A minibinder against a Bacteroidota/Chlorobiota group O-methyltransferase

Target O-methyltransferase sequence: MKDSNILDLPKLHFEIEAKSKEIGFTMPSDLFIGTLLKTLITSKPKSKIVELGTGIGLSLSWMIDGMDADSTLITIDNDPKLTEIAKSYFGTDQRVEIICTDASEWIKNYKGEQFDLVFADAWPGKYSETDEILELIKVGGFYIIDDMLAQPNWPEGHQENVNKLIEYLENREDFNLTKLNWSTGIIIATKRY

Starting binder sequence: NDSDDDEKEKRERLILLFIALYWNVEEYYELIASGDEDNEDDIDLKRQLIRQVIKAIEEVAAE

Computed backbone of the complex, before any changes:
Amino acid sequence: MKDSNILDLPKLHFEIEAKSKEIGFTMPSDLFIGTLLKTLITSKPKSKIVELGTGIGLSLSWMIDGMDADSTLITIDNDPKLTEIAKSYFGTDQRVEIICTDASEWIKNYKGEQFDLVFADAWPGKYSETDEILELIKVGGFYIIDDMLAQPNWPEGHQENVNKLIEYLENREDFNLTKLNWSTGIIIATKRY
Amino acid sequence: NDSDDDEKEKRERLILLFIALYWNVEEYYELIASGDEDNEDDIDLKRQLIRQVIKAIEEVAAE
Repeated sequence: MKDSNILDLPKLHFEIEAKSKEIGFTMPSDLFIGTLLKTLITSKPKSKIVELGTGIGLSLSWMIDGMDADSTLITIDNDPKLTEIAKSYFGTDQRVEIICTDASEWIKNYKGEQFDLVFADAWPGKYSETDEILELIKVGGFYIIDDMLAQPNWPEGHQENVNKLIEYLENREDFNLTKLNWSTGIIIATKRY
Repeated sequence: NDSDDDEKEKRERLILLFIALYWNVEEYYELIASGDEDNEDDIDLKRQLIRQVIKAIEEVAAE
């Protein structure tokens, strides 16, 4: 079995990948978190989704590809250069809302319905405002994070941030936690109550 | 107007896809040139990605 044999990439994957390289956005192509997010989202019809950390839309393209017509997605990034590029690909999709704002403030001020899936790919919702974002997850909903295994590009001291987050999540009784030594290190958490 | 904008968009999309093809081919050759036996799965992945980029080019060109 080869987990690297991913045959069903989103239609826009390569265009967005090429755009990322053109503008010097040094995010490596990570197909593993993409196919995981797509798979999980497809299991949840009519789902409400949030992504914290839009980037130029690579992970977003996978998540959209997993959504049915009745699903909705909010994606947030504070960099207007990046959100404008993501909007050039997905701004006409009525299911998708791309918001250029501070994710920490967005989390604190959000008053809407809870989410079926949260992908936290930014500092807010992962290493800050963690309690707040976890409270926004429906019972049976997912909290998904990657970059939990040491990477060559980690800044000094980041391992301590990761260790604290893992310990915090391990001590949450209201979530079932699965840790994957796969790809960059992935945690899948499901809210029990 | 719309026809000219659609043709410009199609052209820009194809340019990006050829850039994607270029980078995937470059990475493929780097993996082969290293001679590292541990790269076999990465080489197989790059071969598949190159096939998929070519398919994406054909699809956009046919639109």

All structures were computed rather than measured, and every statement about binding is a prediction based on scoring a modelled interface.

The L49N mutant was a poorer predicted binder than the starting design, which remained the baseline. Leu49, on the binder's second helix, had rested against the target's Leu9, Phe14 and Leu31. With Asn there, the binder could not be placed reliably, probably because a small polar amide is a poor partner for three hydrophobic side chains.

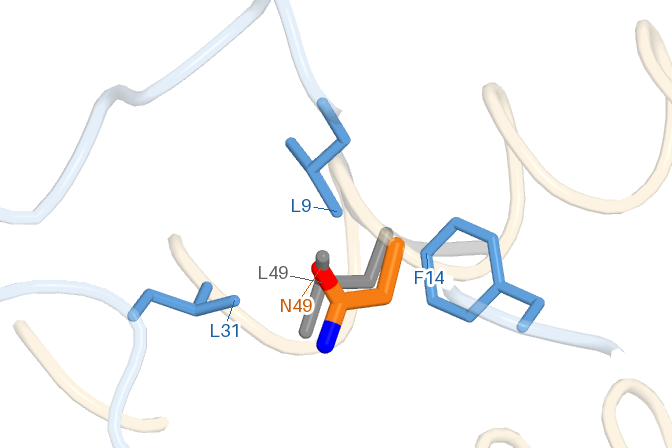
L49N beside the target's Leu9, Phe14 and Leu31, with the old side chain in gray, the new one in orange and target residues in blue. These views use one predicted model apiece and draw its polar contacts as dashes; only those that persist from model to model count as bonds in the text.

E27A was predicted to be tolerated and was not kept. Glu27, on the binder's first helix, had formed a salt bridge with the target's Lys21, whereas Ala made no lasting contact. Nearby, the binder's Trp23 replaced Ile19 against the target's Ala18. The ion pair appeared dispensable, as is common where water competes for both charges.

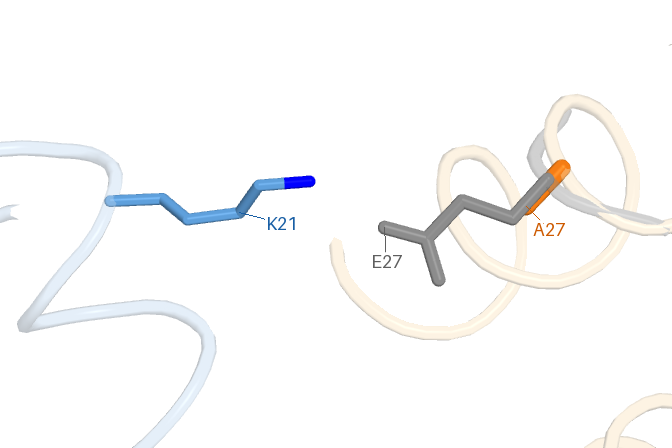
E27A shown with the target's Lys21.

R13K left predicted affinity about the same, and the baseline stood. Arg13, on the first helix, had formed a salt bridge with the target's Glu15 while sitting near the like-charged Lys11. Lys still lay against Glu15 but had neither charge interaction, and the binder's Glu63 lost its bridge to Lys11. Lost attraction and relieved repulsion may have roughly cancelled.

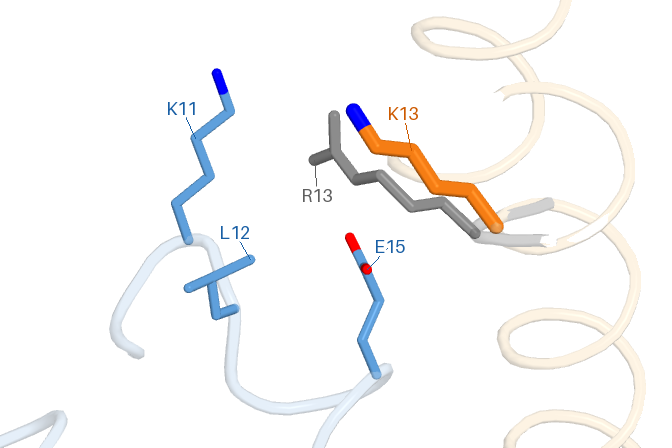
R13K with the target's Lys11, Leu12 and Glu15.

A56N was predicted to improve binding and became the baseline. Ala56, on the second helix, had no consistent contact with the target, and Asn only grazed the target's Lys11 and Phe14. Such light contact did not clearly explain the gain.

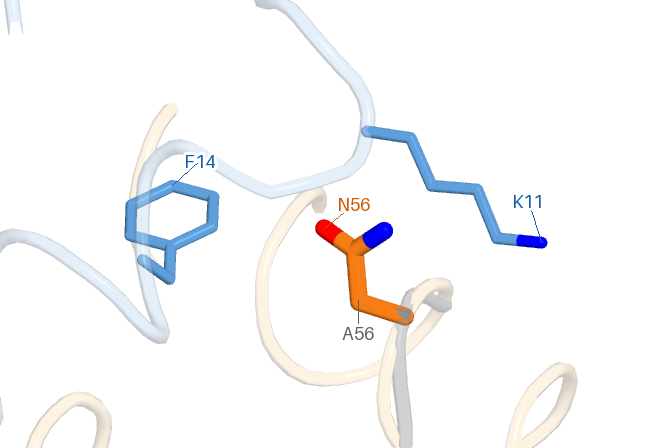
A56N near the target's Lys11 and Phe14.

With L17Y, predicted affinity decreased sharply, and the change was dropped. Leu17, on the first helix, had sat against the target's Phe14 and Glu15, but the Tyr mutant gave no dependable model of the complex. A rigid ring tipped with a hydroxyl was probably too large for the space Leu had filled.

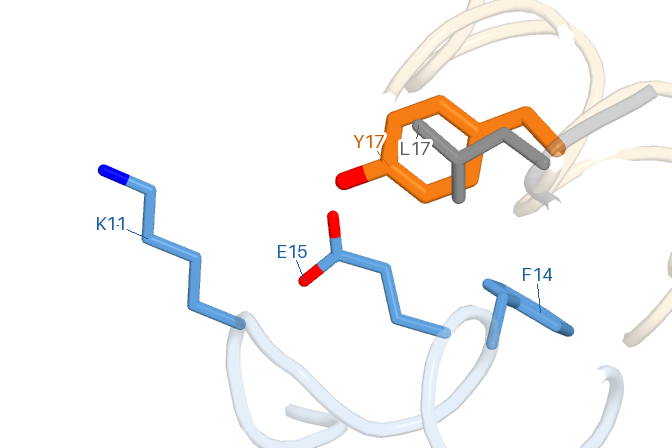
L17Y with the target's Lys11, Phe14 and Glu15.

The double mutant I19M+Q52M was superior by the score, and both changes were carried forward. On the first helix, Ile19 had touched the target's Ala18, while Met reached Glu22. On the second, Gln52 had touched the target's Phe14, while Met covered both Phe14 and Leu9, a plausible fit for a flexible, nonpolar side chain.

Elsewhere, the binder's Trp23 met Ala18, and its Asp41 and Asp42 gained contacts with the target's Lys2. The binder's Ala20 left Phe14, its Asn24 lost a hydrogen bond to the target's Glu17, and its Arg13 moved clear of Lys11. This mutant alone could not assign the gain to either change.

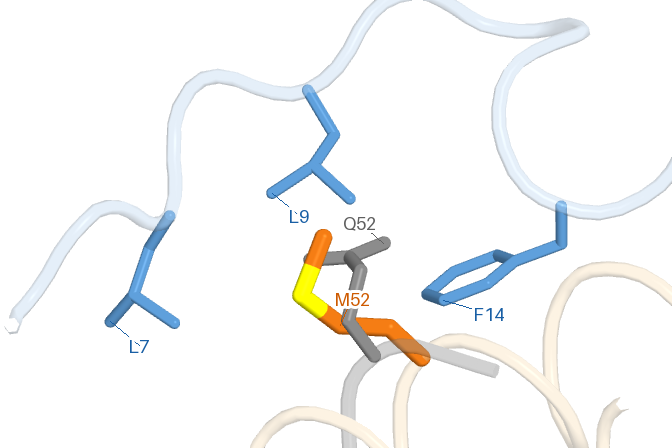
Q52M with the target's Leu7, Leu9 and Phe14.

N24K was about level with the baseline by the score and was not adopted. Asn24, on the first helix, had only brushed the target's Phe14. Lys lay against that ring and formed a salt bridge with the target's Glu17, but the cost of ordering a long, charged side chain may have offset these contacts.

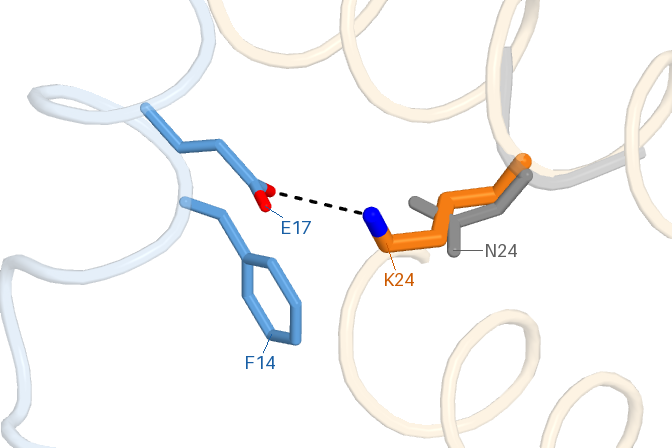
N24K beside the target's Phe14 and Glu17.

Predicted affinity increased with I15R, which joined the baseline. Ile15, on the first helix, had made no persistent contact with the target. Arg was long enough to form a salt bridge with the target's Glu22, although it also approached the positive Lys19. The new pairing, perhaps helped by removing an unused hydrophobic side chain, seemed to outweigh the repulsion.

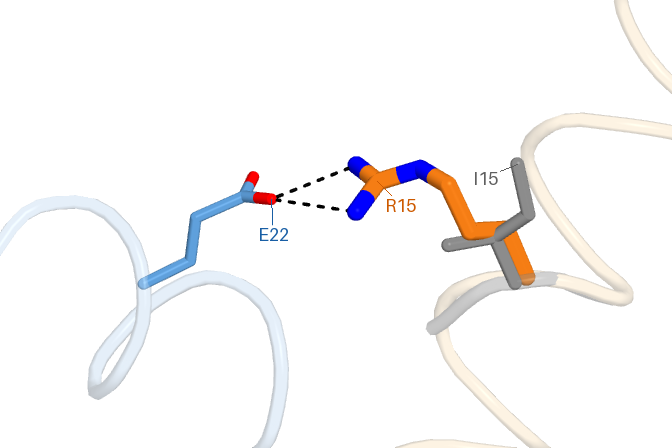
I15R with the target's Glu22.

L45M+L49G was predicted to impair binding, so neither change was kept. On the second helix, Leu45 had touched the target's Asn5, and Met touched Ser4 instead. Leu49 had covered the target's Leu9 and Phe14, whereas Gly scarcely reached Phe14. Gly removes hydrophobic surface and tends to destabilize helices, making it a plausible cause in line with L49N, though the two changes were not separated.

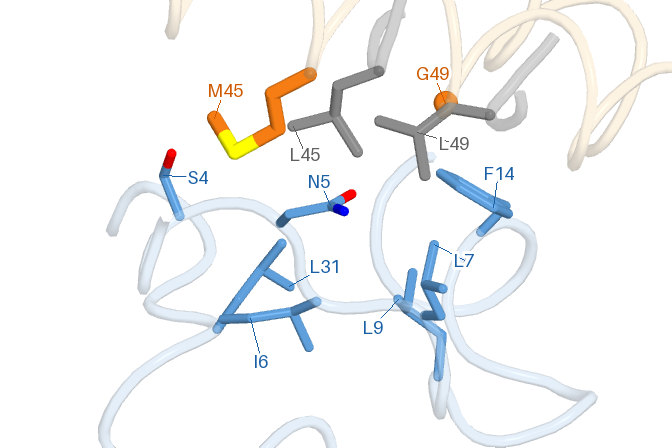
L45M+L49G with the target's Ser4, Asn5, Ile6, Leu7, Leu9, Phe14 and Leu31.

L45I was predicted to be neutral, and Leu was retained. Both side chains rested on Asn5 in the target's N-terminal loop, while the binder's Leu49 shifted from the target's Leu9 to Leu7. This loop contact seemed indifferent to where the side chain branched.

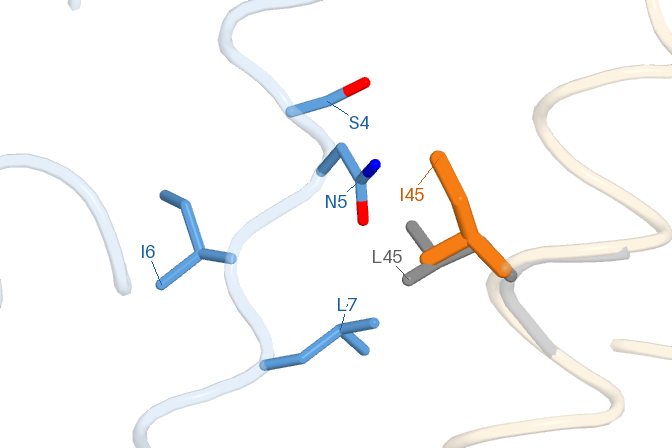
L45I with the target's Ser4, Asn5, Ile6 and Leu7.

V53W was predicted to be severely damaging and was discarded. Val53, on the second helix, had sat against the target's Phe14, and Trp touched both Phe14 and Glu17. Contacts shifted along the binder's first helix: Leu16 gained the target's Glu22 and Ala20 gained Ala18, while Arg13 stopped packing against Glu15 and Arg15 moved away from Lys19. The bulky indole may have pushed the binder out of its preferred fit.

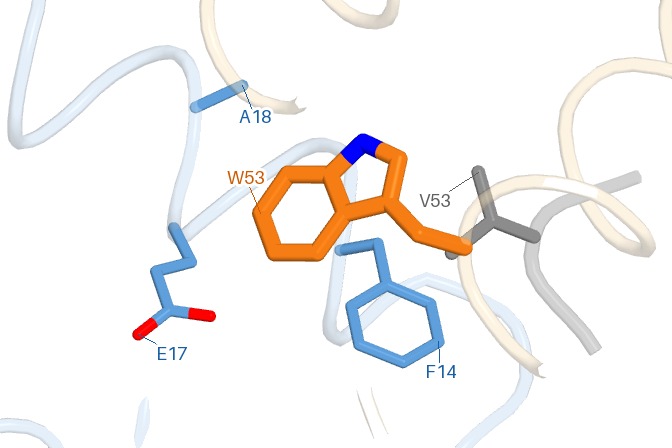
V53W with the target's Phe14, Glu17 and Ala18.

The reversion M19I had no clear effect on predicted binding, so Met stayed. Met19 had touched the target's Glu22, and Ile returned to Ala18. Since either served, Q52M was the likelier source of the earlier double mutant's gain, although this comparison was made with Arg15 already in the binder.

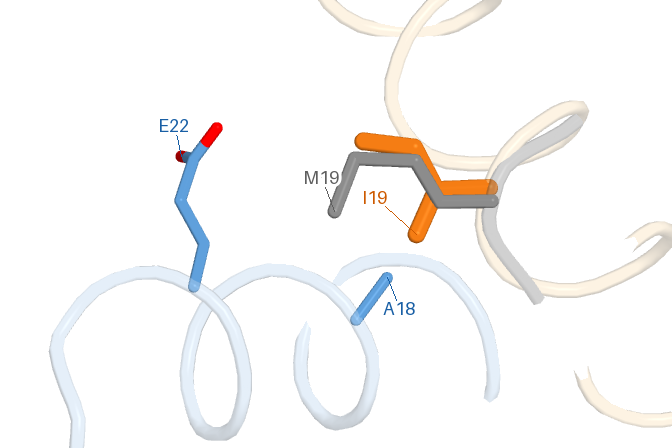
M19I with the target's Ala18 and Glu22.

D41E was predicted to be tolerated, leaving the baseline as it was. At this second-helix position, Asp and Glu both lay against the target's Lys2, while the binder's Leu49 lost contact with the target's Leu9 in the mutant. The change preserved the negative charge, and the target's presumably mobile N-terminus may accommodate either length.

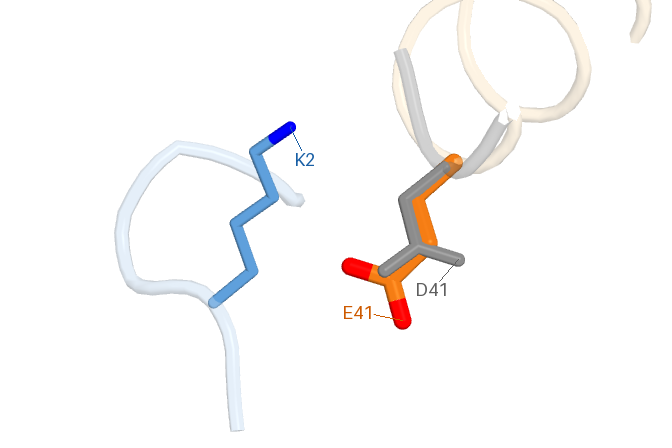
D41E beside the target's Lys2.

Q48Y was neither a better nor a poorer predicted binder and was not carried forward. Gln48, on the second helix, had touched only the target's Leu7. Tyr lay across Ile6, Leu7 and Leu9 and hydrogen-bonded to the Ile6 backbone. The binder's Asp44, Leu45 and Leu49 also gained contacts with the target's Lys2, Ser4 and Leu31, respectively, while its Met52 lost Leu7. The contacts did not explain why this broader footprint brought no benefit.

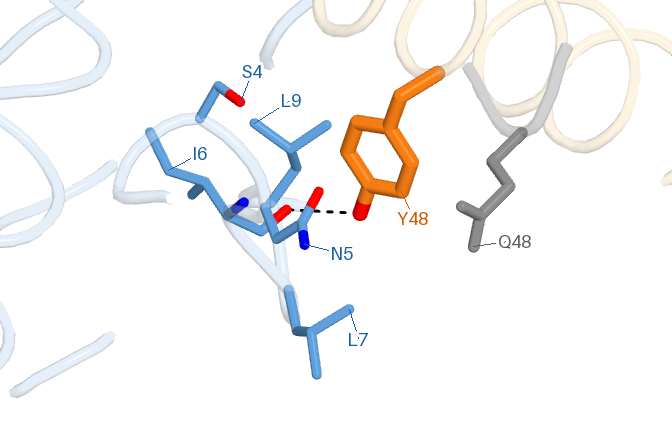
Q48Y with the target's Ser4, Asn5, Ile6, Leu7 and Leu9.

L49F was predicted to be advantageous and became the baseline. Leu49 had been touching the target's Leu9 and Phe14, and Phe kept both while also reaching Leu31. The larger ring probably filled this hydrophobic patch more completely, consistent with the poorer predictions for the mutants carrying Asn or Gly here.

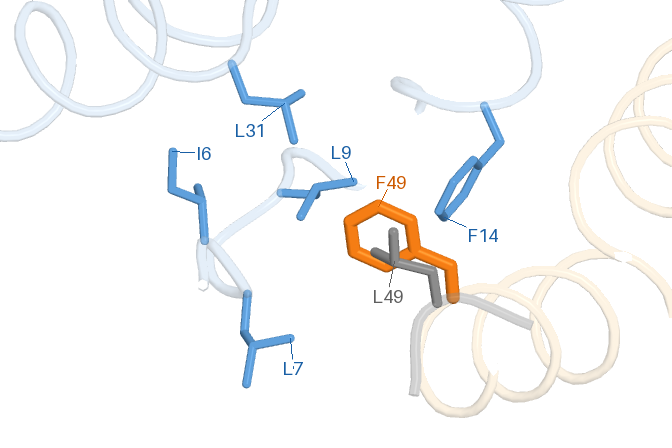
L49F with the target's Ile6, Leu7, Leu9, Phe14 and Leu31.

The best design overall was I15R+I19M+L49F+Q52M+A56N, a far better predicted binder than the starting design, with a confidently modelled interface.

Final binder sequence: NDSDDDEKEKRERLRLLFMALYWNVEEYYELIASGDEDNEDDIDLKRQFIRMVIKNIEEVAAE

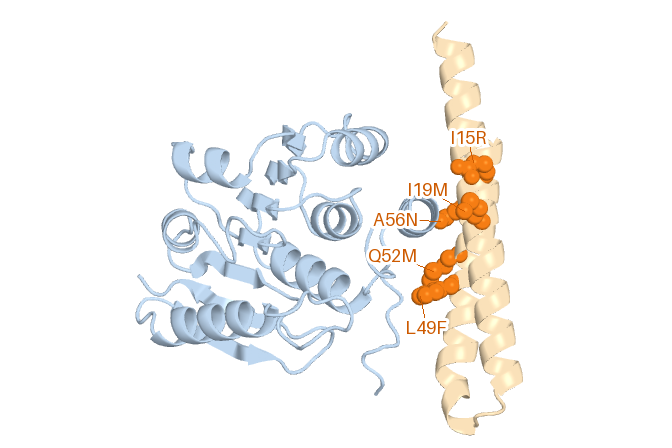
The whole final complex, with the target in pale blue, the binder in pale orange and side chains that differ from the start as orange spheres.

Overall, the predictions favored hydrophobic coverage of the target's Phe14 and the neighboring Leu7, Leu9 and Leu31. On the binder, this meant a large nonpolar residue at position 49, with Phe the best of those tried, supported by Met at 52 and compact aliphatic side chains at 17 and 53. They also favored Arg at 15, facing the target's Glu22, and Asn at 56, for less clear reasons. Binder positions 13, 19, 24, 27, 41, 45 and 48 accepted the alternatives tried, and extra contacts there did not by themselves raise predicted affinity. The changes to avoid, according to the predictions, were small or polar residues at 49 and, above all, bulky aromatics at 17 or 53.